The starting design was an antibody Fv that sat against a mostly helical face of a plasmid stabilization protein from Sphingobacteriaceae, with its heavy-chain loops making most of the contact. Every structure and binding outcome here came from a computational prediction, and none was measured.

Target sequence: MKIKWNKLAVKQFLEITQYLEDNDLVNYAEKIEIRILSKINSLPNHLNTFQIDRLKKNNDGSFFAFEIDRYRISFRRINKEIRILRVRHSSRRPFTR

Starting design: VH: EVQLVQSGAEVKKPGASVKVSCKASGYGVTRYYIHWVRQAPGQGLEWIGYIVMVVDSITYARKFQGRVTMTADTSTSTVYMELSSLRSEDTAVYYCARSTYVHPGKFDYWGQGTLVTVSS VL: DVQVTQSPSSLSASVGDRVTITCRSSQSVINSNGINLLSWYLHKPGKAPQLLIYEATNLQSGVPDRFSGSGSGTDFTLTISSLQPEDFATYYCQQSINDIVTFGQGTKVEIK

This is the structural model for those sequences.
Amino acid sequence: MKIKWNKLAVKQFLEITQYLEDNDLVNYAEKIEIRILSKINSLPNHLNTFQIDRLKKNNDGSFFAFEIDRYRISFRRINKEIRILRVRHSSRRPFTR
Amino acid sequence: EVQLVQSGAEVKKPGASVKVSCKASGYGVTRYYIHWVRQAPGQGLEWIGYIVMVVDSITYARKFQGRVTMTADTSTSTVYMELSSLRSEDTAVYYCARSTYVHPGKFDYWGQGTLVTVSS
Amino acid sequence: DVQVTQSPSSLSASVGDRVTITCRSSQSVINSNGINLLSWYLHKPGKAPQLLIYEATNLQSGVPDRFSGSGSGTDFTLTISSLQPEDFATYYCQQSINDIVTFGQGTKVEIK
Repeated sequence: MKIKWNKLAVKQFLEITQYLEDNDLVNYAEKIEIRILSKINSLPNHLNTFQIDRLKKNNDGSFFAFEIDRYRISFRRINKEIRILRVRHSSRRPFTR
Repeated sequence: EVQLVQSGAEVKKPGASVKVSCKASGYGVTRYYIHWVRQAPGQGLEWIGYIVMVVDSITYARKFQGRVTMTADTSTSTVYMELSSLRSEDTAVYYCARSTYVHPGKFDYWGQGTLVTVSS
Repeated sequence: DVQVTQSPSSLSASVGDRVTITCRSSQSVINSNGINLLSWYLHKPGKAPQLLIYEATNLQSGVPDRFSGSGSGTDFTLTISSLQPEDFATYYCQQSINDIVTFGQGTKVEIK
């Protein structure tokens, strides 16, 4: 089972760590990077535990998502590939200080 | 400080493969886009592709699709570019260069270059 | 893929001359944020390429201000306002729209 990233997802992932570092959250940026990558890299070992992406319109059952610390990772399983589609911060959590 | 250090010169026969390394140093090096660019004698610069180490994301130029393989070792902060089925026209100096997602196409740091000679 | 073409292929000039080099892309190189993804490089034999200009007009840190870039969309110009002895080199434009990079064929600037 091979993991691949959409170009948009790569950019979104890199933006997260850069944003946190620019706001003096370097230690958290390192922690969240490791946690997200560890979860993604574990996906091939947990094929039957995937949660359906209920936010994906017209989901044929191949679109999934998980959330860590309000970062939502959307991915698709098709054939022998897991493709990371988006990495986004939840809009429901405002920064307040 | 950002630095890119490449492996030494290589001499290969037609039909062989060559694997060139590029070791990156500096803060956040696994988040760089590491590009490969070559220059054959009397020719211009030619882009081969890039790899992003942290997510192992790869893009190849169309001309090299099927002959080039890029890999990364994040534990040593090193990327590799392997070119197979070598021909005499693959004789060139091969460079790695970095960009970041903020400024695509801003290749501000380059390796010293690796001469690959393909001769029978 | 987007192709870029430089003009002229070579030129001869003297120290102190104003030099202009043009780059034309086969398609617009403006990204979704309105940024022109066009860079200029200087290259001398035996040395790695040196970035001069990125995003059409931005001067790279440490590059002398006699270098300037202009243009947008498909037509771009590199200008050297007063050529210095160290500026005799080959110059390349480079586009990077849609994560695919192409270089121009180069413009060799030679001493007259």

Numbering is sequential along each chain. Heavy-chain Arg31 lay against target Leu14 and Thr17 and formed salt bridges with Glu21 and Glu33. Heavy-chain Tyr27 hydrogen-bonded to the same Glu21, and heavy-chain Tyr33 rested on Leu14. Heavy-chain Val52, Val54 and Val55 together covered target Trp5, Val10, Phe13 and Glu33. Heavy-chain Tyr101 lay across target Lys11, Leu14, Glu15 and Gln18, while light-chain Asp99 met target Lys7. Each variant was made from, and compared with, the incumbent, the best design up to that point.

Adding heavy-chain Y101H was predicted to tighten binding. Histidine kept the tyrosine's contacts with target Leu14, Glu15 and Gln18, gave up Lys11 and gained a hydrogen bond to Glu15, while heavy-chain Val54 left target Phe13. A smaller, polar ring may suit this partly charged stretch of helix better. The edit was carried forward.

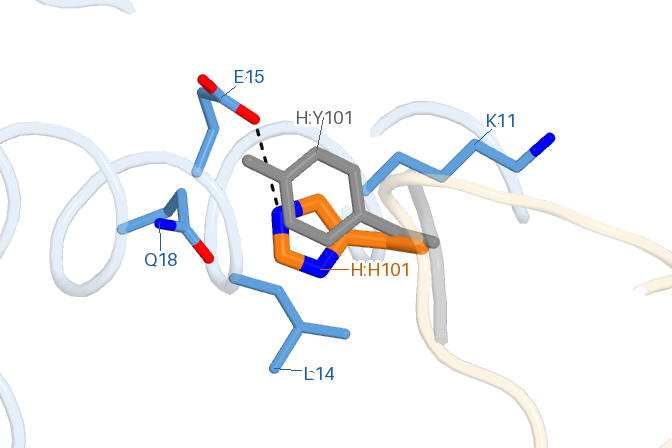
Heavy-chain Y101H, with the old side chain in gray, the new one in orange and target Lys11, Leu14, Glu15 and Gln18 in blue. Dashes in these pictures mark polar contacts in a single prediction; the text goes by what most predictions agree on, which may be fewer bonds.

For heavy-chain V29A + light-chain I97L, the predicted effect on binding was favorable. Neither position held a steady contact with the target before or after, so the contacts did not explain the gain, and neither edit could be credited alone. Both joined the incumbent.

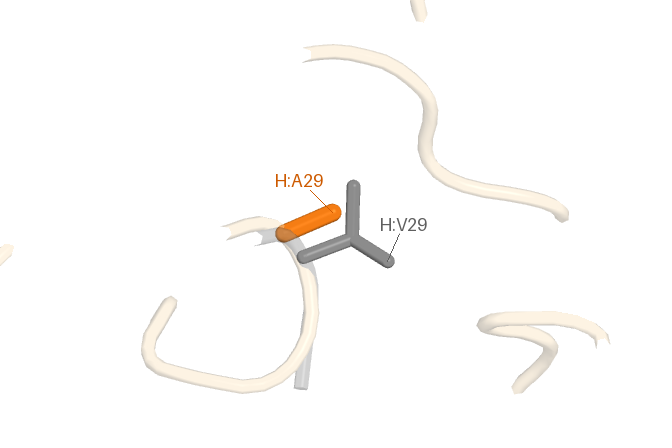
Heavy-chain V29A, with no target residue close enough to draw.

The light-chain N98W variant was no different from the incumbent in predicted binding. Both residues hydrogen-bonded to target Lys7 through the backbone, an interaction that need not depend on the side chain.

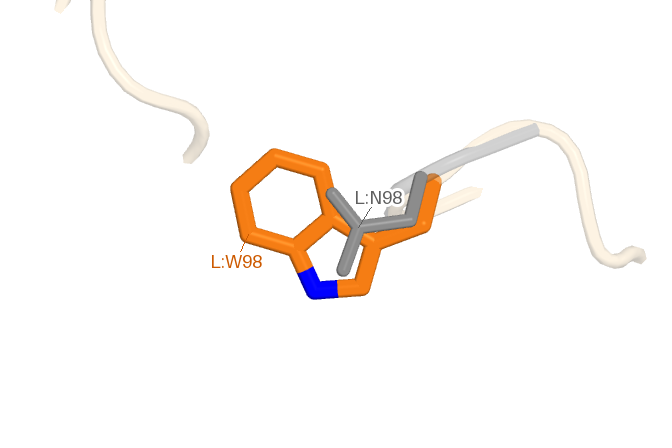
Light-chain N98W, with no target residue close enough to draw.

The computed outcome of heavy-chain Y27R was essentially no change in binding. Tyrosine had lain against target Glu21 and hydrogen-bonded to it, whereas arginine only grazed Glu21 and Val26, forming no salt bridge despite its complementary charge.

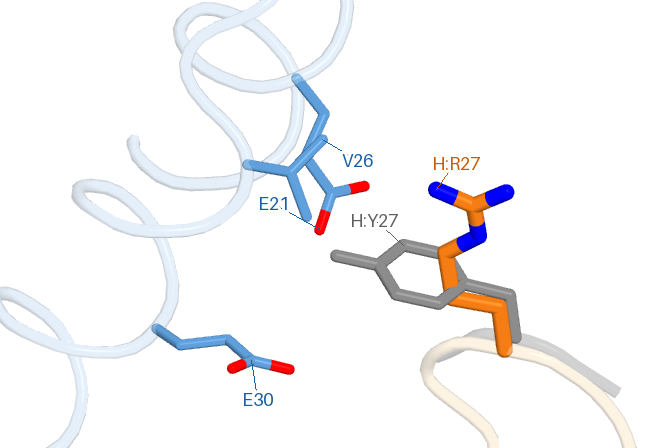
Heavy-chain Y27R beside target Glu21, Val26 and Glu30.

As for heavy-chain Y27N, the design was predicted to bind about as well as before. The shorter asparagine made no lasting target contact, which suggested that the tyrosine's bond to target Glu21 contributed little. The incumbent kept tyrosine.

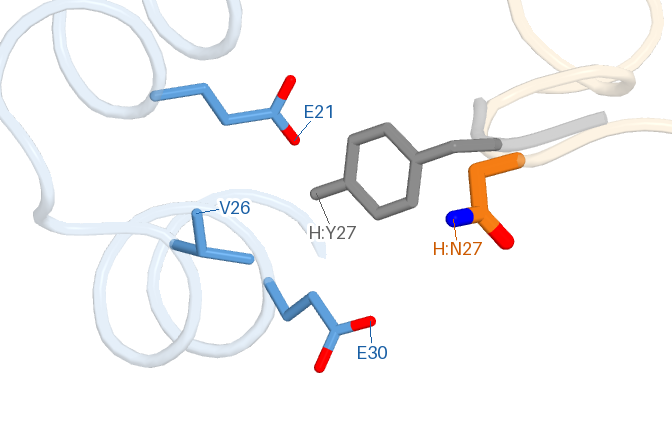
Heavy-chain Y27N beside target Glu21, Val26 and Glu30.

With heavy-chain S57Y+H101Y, modelled engagement with the target faded. Heavy-chain Ser57 had only brushed target Val10, and its replacement lay against Trp5, Lys7 and Val10. The restored heavy-chain Tyr101 reached target Lys11, but light-chain Asn98 lost its bond to target Lys7. Broader contact thus brought no benefit. Removing the histidine was a plausible cause, given the earlier Y101H result, although S57Y was not tested alone.

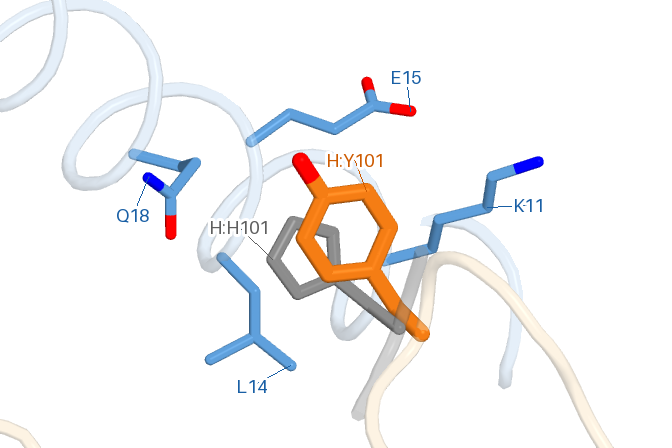
Heavy-chain H101Y beside target Lys11, Leu14, Glu15 and Gln18.

Adding heavy-chain V54I + light-chain I100P was expected to leave binding much the same. The longer heavy-chain Ile54 kept target Glu33 and reached Leu37, while the proline lost a faint contact with target Lys7. Light-chain Asp99 gained a salt bridge to that lysine as light-chain Asn98 lost its hydrogen bond, so gains and losses may have cancelled.

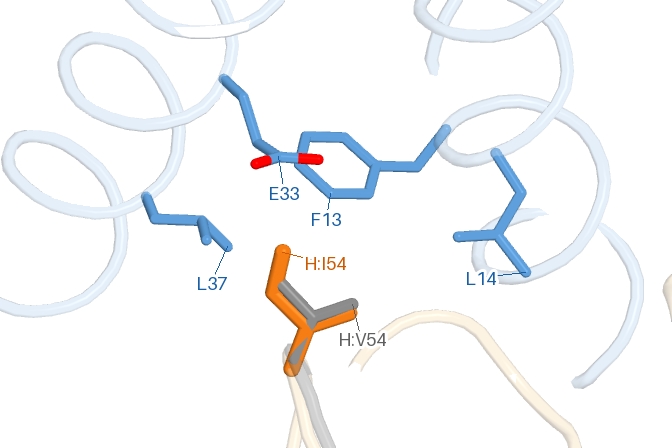
Heavy-chain V54I beside target Phe13, Leu14, Glu33 and Leu37.

Heavy-chain P104V had a favorable effect on predicted binding. Valine, like proline, only skimmed target Lys11. However, heavy-chain His101 now settled against Lys11 and recovered its hydrogen bond to target Glu15, which had lapsed in the incumbent. Replacing the rigid proline may have let the loop seat the histidine better. The edit was carried forward.

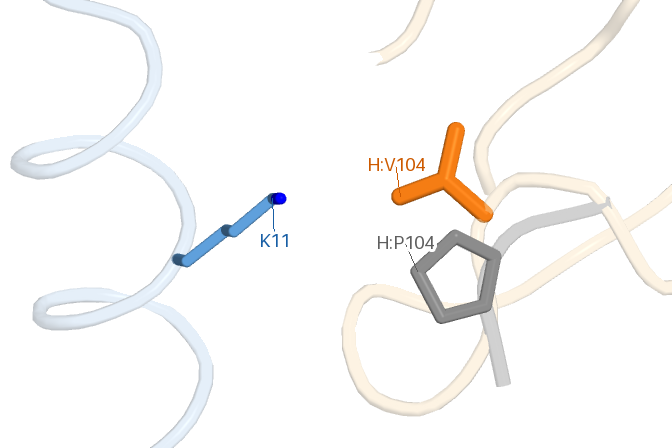
Heavy-chain P104V beside target Lys11.

The heavy-chain H103N + light-chain N33D variant roughly matched the incumbent in computed binding. Neither position engaged the target steadily with either residue, consistent with both lying outside the working interface.

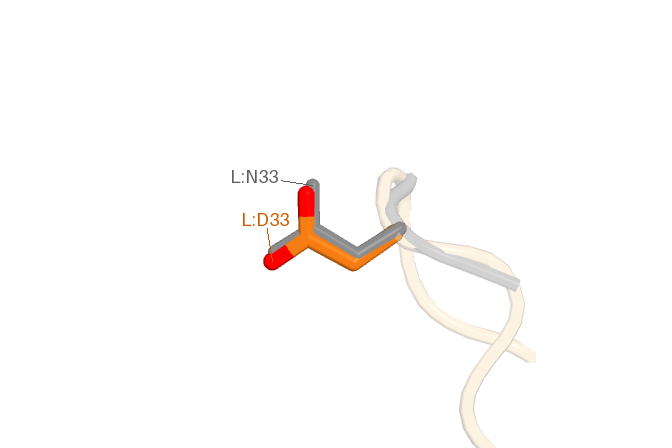
Light-chain N33D, with no target residue close enough to draw.

The outcome of heavy-chain R31T was a loss in predicted binding. Threonine kept target Leu14 but gave up Thr17 and the salt bridges to Glu21 and Glu33, and heavy-chain His101 lost its bond to target Glu15. A short, neutral side chain apparently could not replace the arginine's reach and charge.

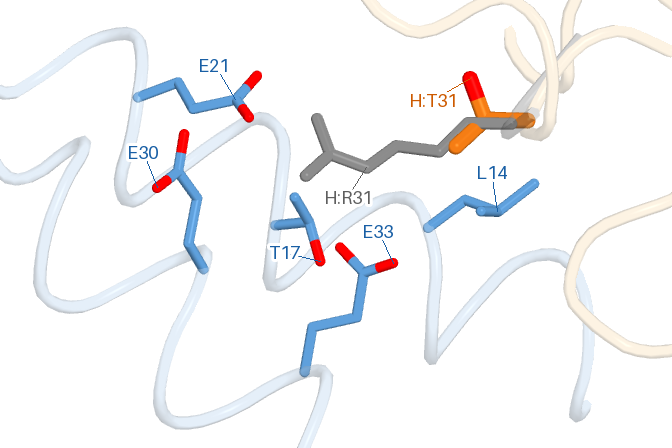
Heavy-chain R31T beside target Leu14, Thr17, Glu21, Glu30 and Glu33.

As for heavy-chain H101R + light-chain N98S, the design was predicted to bind worse. Arginine gained hydrogen bonds to target Thr17 and Gln18 and a salt bridge to Glu21, but abandoned the histidine's contacts with Lys11 and Glu15. Serine preserved the backbone bond to target Lys7. This pointed to the arginine reaching past the patch that histidine fitted, though the edits were not separated.

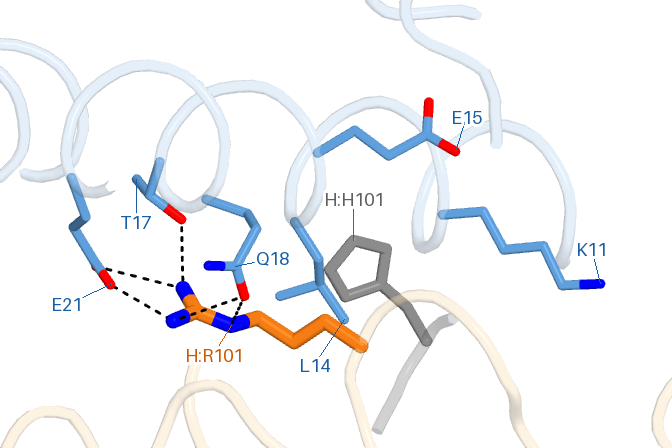
Heavy-chain H101R beside target Lys11, Leu14, Glu15, Thr17, Gln18 and Glu21.

Modelled engagement weakened with heavy-chain H101T + light-chain I100D. Threonine retained only target Leu14, losing Lys11, Glu15 and Gln18, and was probably too small to span that patch. The new aspartate lost the isoleucine's slight touch on target Lys7, and light-chain Asp99 also came off that lysine, so either edit could have contributed.

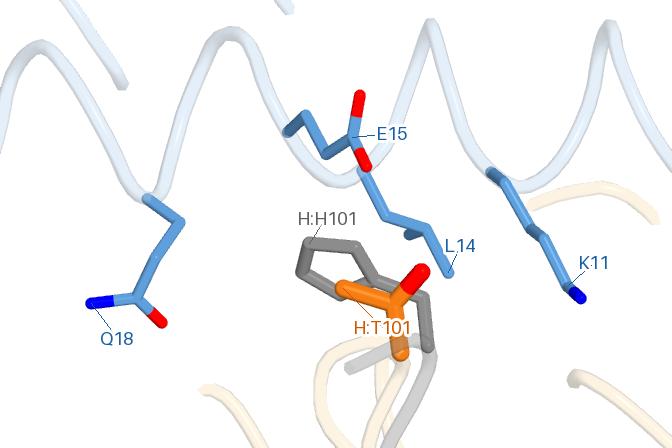
Heavy-chain H101T beside target Lys11, Leu14, Glu15 and Gln18.

Adding heavy-chain R31S was predicted to weaken binding. Serine scarcely reached target Leu14 and lost Thr17 along with the salt bridges to Glu21 and Glu33. As with threonine, the likely cost was leaving those acidic residues without their positive partner.

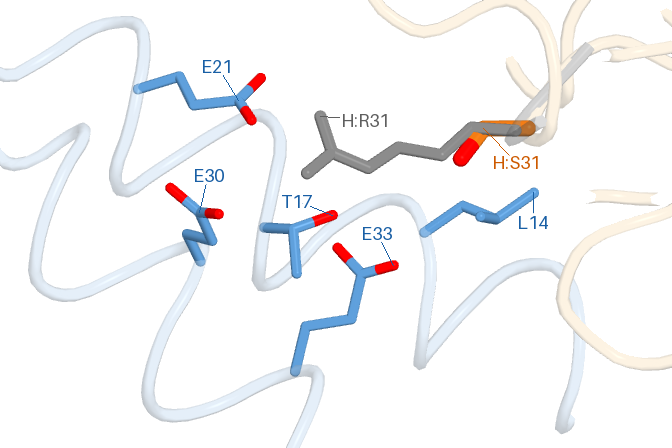
Heavy-chain R31S beside target Leu14, Thr17, Glu21, Glu30 and Glu33.

For heavy-chain R31N+Y50Q, the predicted effect on binding was strongly unfavorable. Asparagine kept only target Leu14 among the arginine's partners, glutamine lost the tyrosine's glancing contact with target Lys7, and heavy-chain His101 lost its bond to target Glu15. The drop exceeded those of the single edits at heavy-chain Arg31, so Y50Q may have added damage, but its share was not isolated.

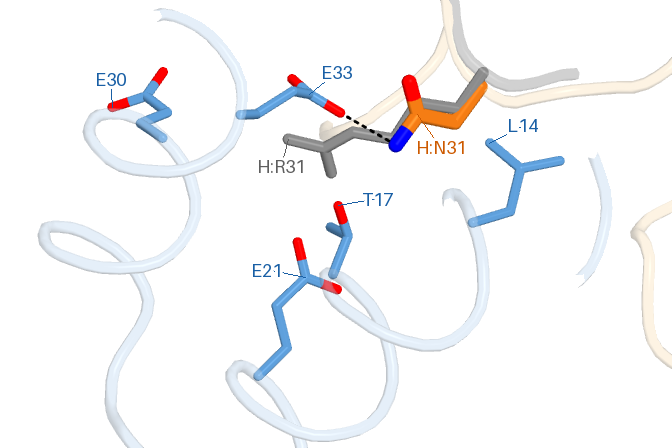
Heavy-chain R31N beside target Leu14, Thr17, Glu21, Glu30 and Glu33.

The variant with light-chain N33D alone was level with the incumbent in predicted binding. Neither asparagine nor aspartate held a contact with the target, leaving the added charge without an evident partner there.

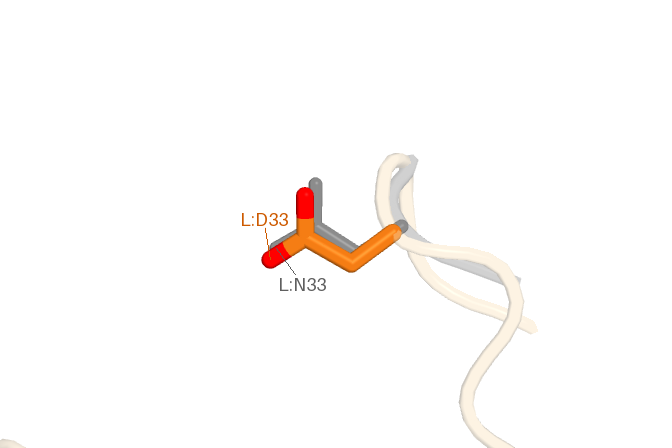
Light-chain N33D as a single edit, with no target residue close enough to draw.

The outcome of heavy-chain T59D + light-chain N98W was no appreciable change in computed binding. Aspartate turned a marginal contact with target Lys7 into a close one with a salt bridge, and tryptophan kept the backbone bond, but light-chain Asp99 lost its contact with that lysine. The new bridge may merely have traded one partner for another.

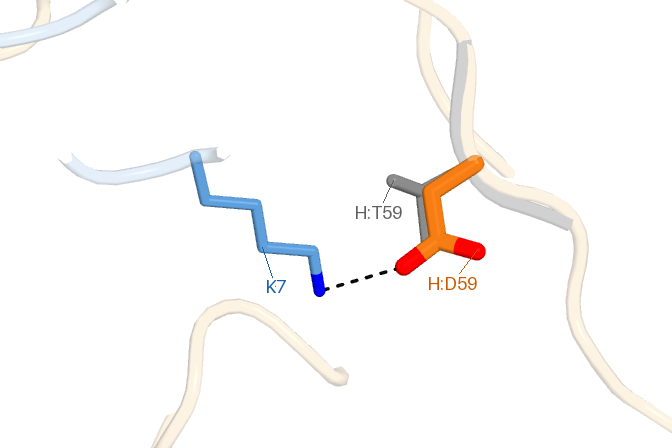
Heavy-chain T59D beside target Lys7.

As for heavy-chain Y33R, the design was predicted to bind far worse. In the incumbent, the tyrosine only lightly touched target Val10, Lys11 and Leu14. Arginine held none of these, heavy-chain Val52 came off Val10, and heavy-chain His101 lost both Lys11 and its bond to target Glu15. The ring probably supported the neighbouring loops, a role that a flexible, charged side chain would fill poorly.

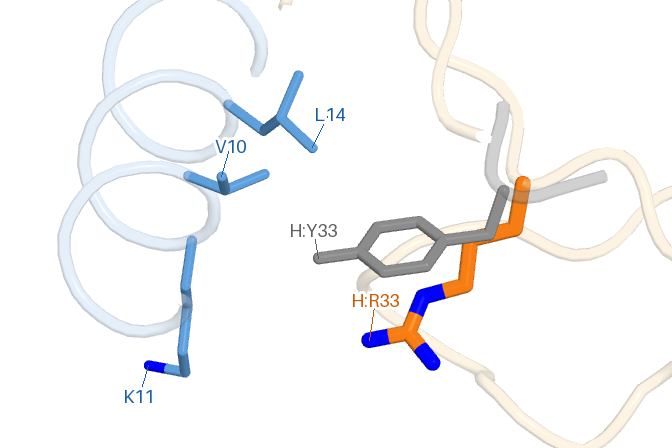
Heavy-chain Y33R beside target Val10, Lys11 and Leu14.

With heavy-chain V52P + light-chain I100R, predicted engagement declined. Proline barely reached target Val10, against which valine had sat closely, and arginine brought a positive charge near target Lys7, which isoleucine had only brushed. Looser hydrophobic contact and charge repulsion were both plausible causes and could not be told apart.

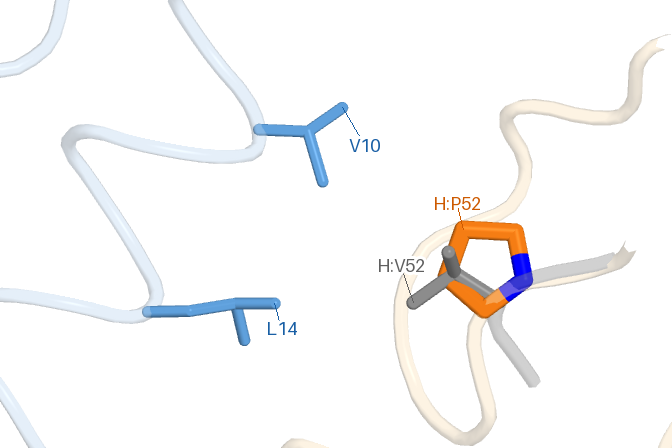
Heavy-chain V52P beside target Val10 and Leu14.

The best design overall carried heavy-chain V29A+Y101H+P104V and light-chain I97L. It was predicted to bind far better than the starting design, and its interface was modelled with confidence.

Final design: VH: EVQLVQSGAEVKKPGASVKVSCKASGYGATRYYIHWVRQAPGQGLEWIGYIVMVVDSITYARKFQGRVTMTADTSTSTVYMELSSLRSEDTAVYYCARSTHVHVGKFDYWGQGTLVTVSS VL: DVQVTQSPSSLSASVGDRVTITCRSSQSVINSNGINLLSWYLHKPGKAPQLLIYEATNLQSGVPDRFSGSGSGTDFTLTISSLQPEDFATYYCQQSLNDIVTFGQGTKVEIK

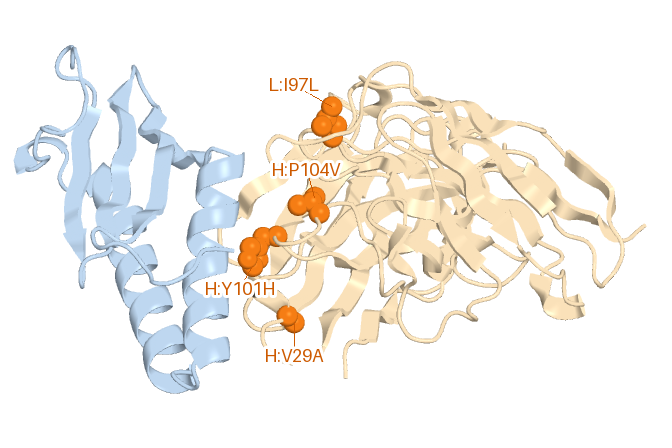
The whole final complex, with the target in pale blue, the binder in pale orange and the side chains that differ from the start as orange spheres.

Against this target, the predictions favored an interface carried by heavy-chain Arg31 and His101. Position 31 called for a long, positive side chain bridging target Glu21 and Glu33. Position 101 did best with a compact polar ring spanning target Lys11, Leu14, Glu15 and Gln18 and hydrogen-bonding to Glu15, apparently helped by valine in place of proline at heavy-chain position 104. Tyrosine was strongly preferred to arginine at heavy-chain position 33, despite its slight direct contact. Heavy-chain Val52 and Val55 supplied hydrophobic cover for target Trp5, Val10 and Phe13, while light-chain Asn98 and Asp99 met target Lys7, the aspartate also pairing with Lys11.

Heavy-chain position 27 and light-chain positions 33 and 98 tolerated substitution without predicted gain, and extra contacts alone did not ensure improvement. The predictions argued against short, neutral residues at heavy-chain position 31 and against arginine at heavy-chain position 33. Less certainly, since these came in paired edits, they disfavored arginine or threonine at heavy-chain position 101, proline at heavy-chain position 52 and a charge of either sign at light-chain position 100.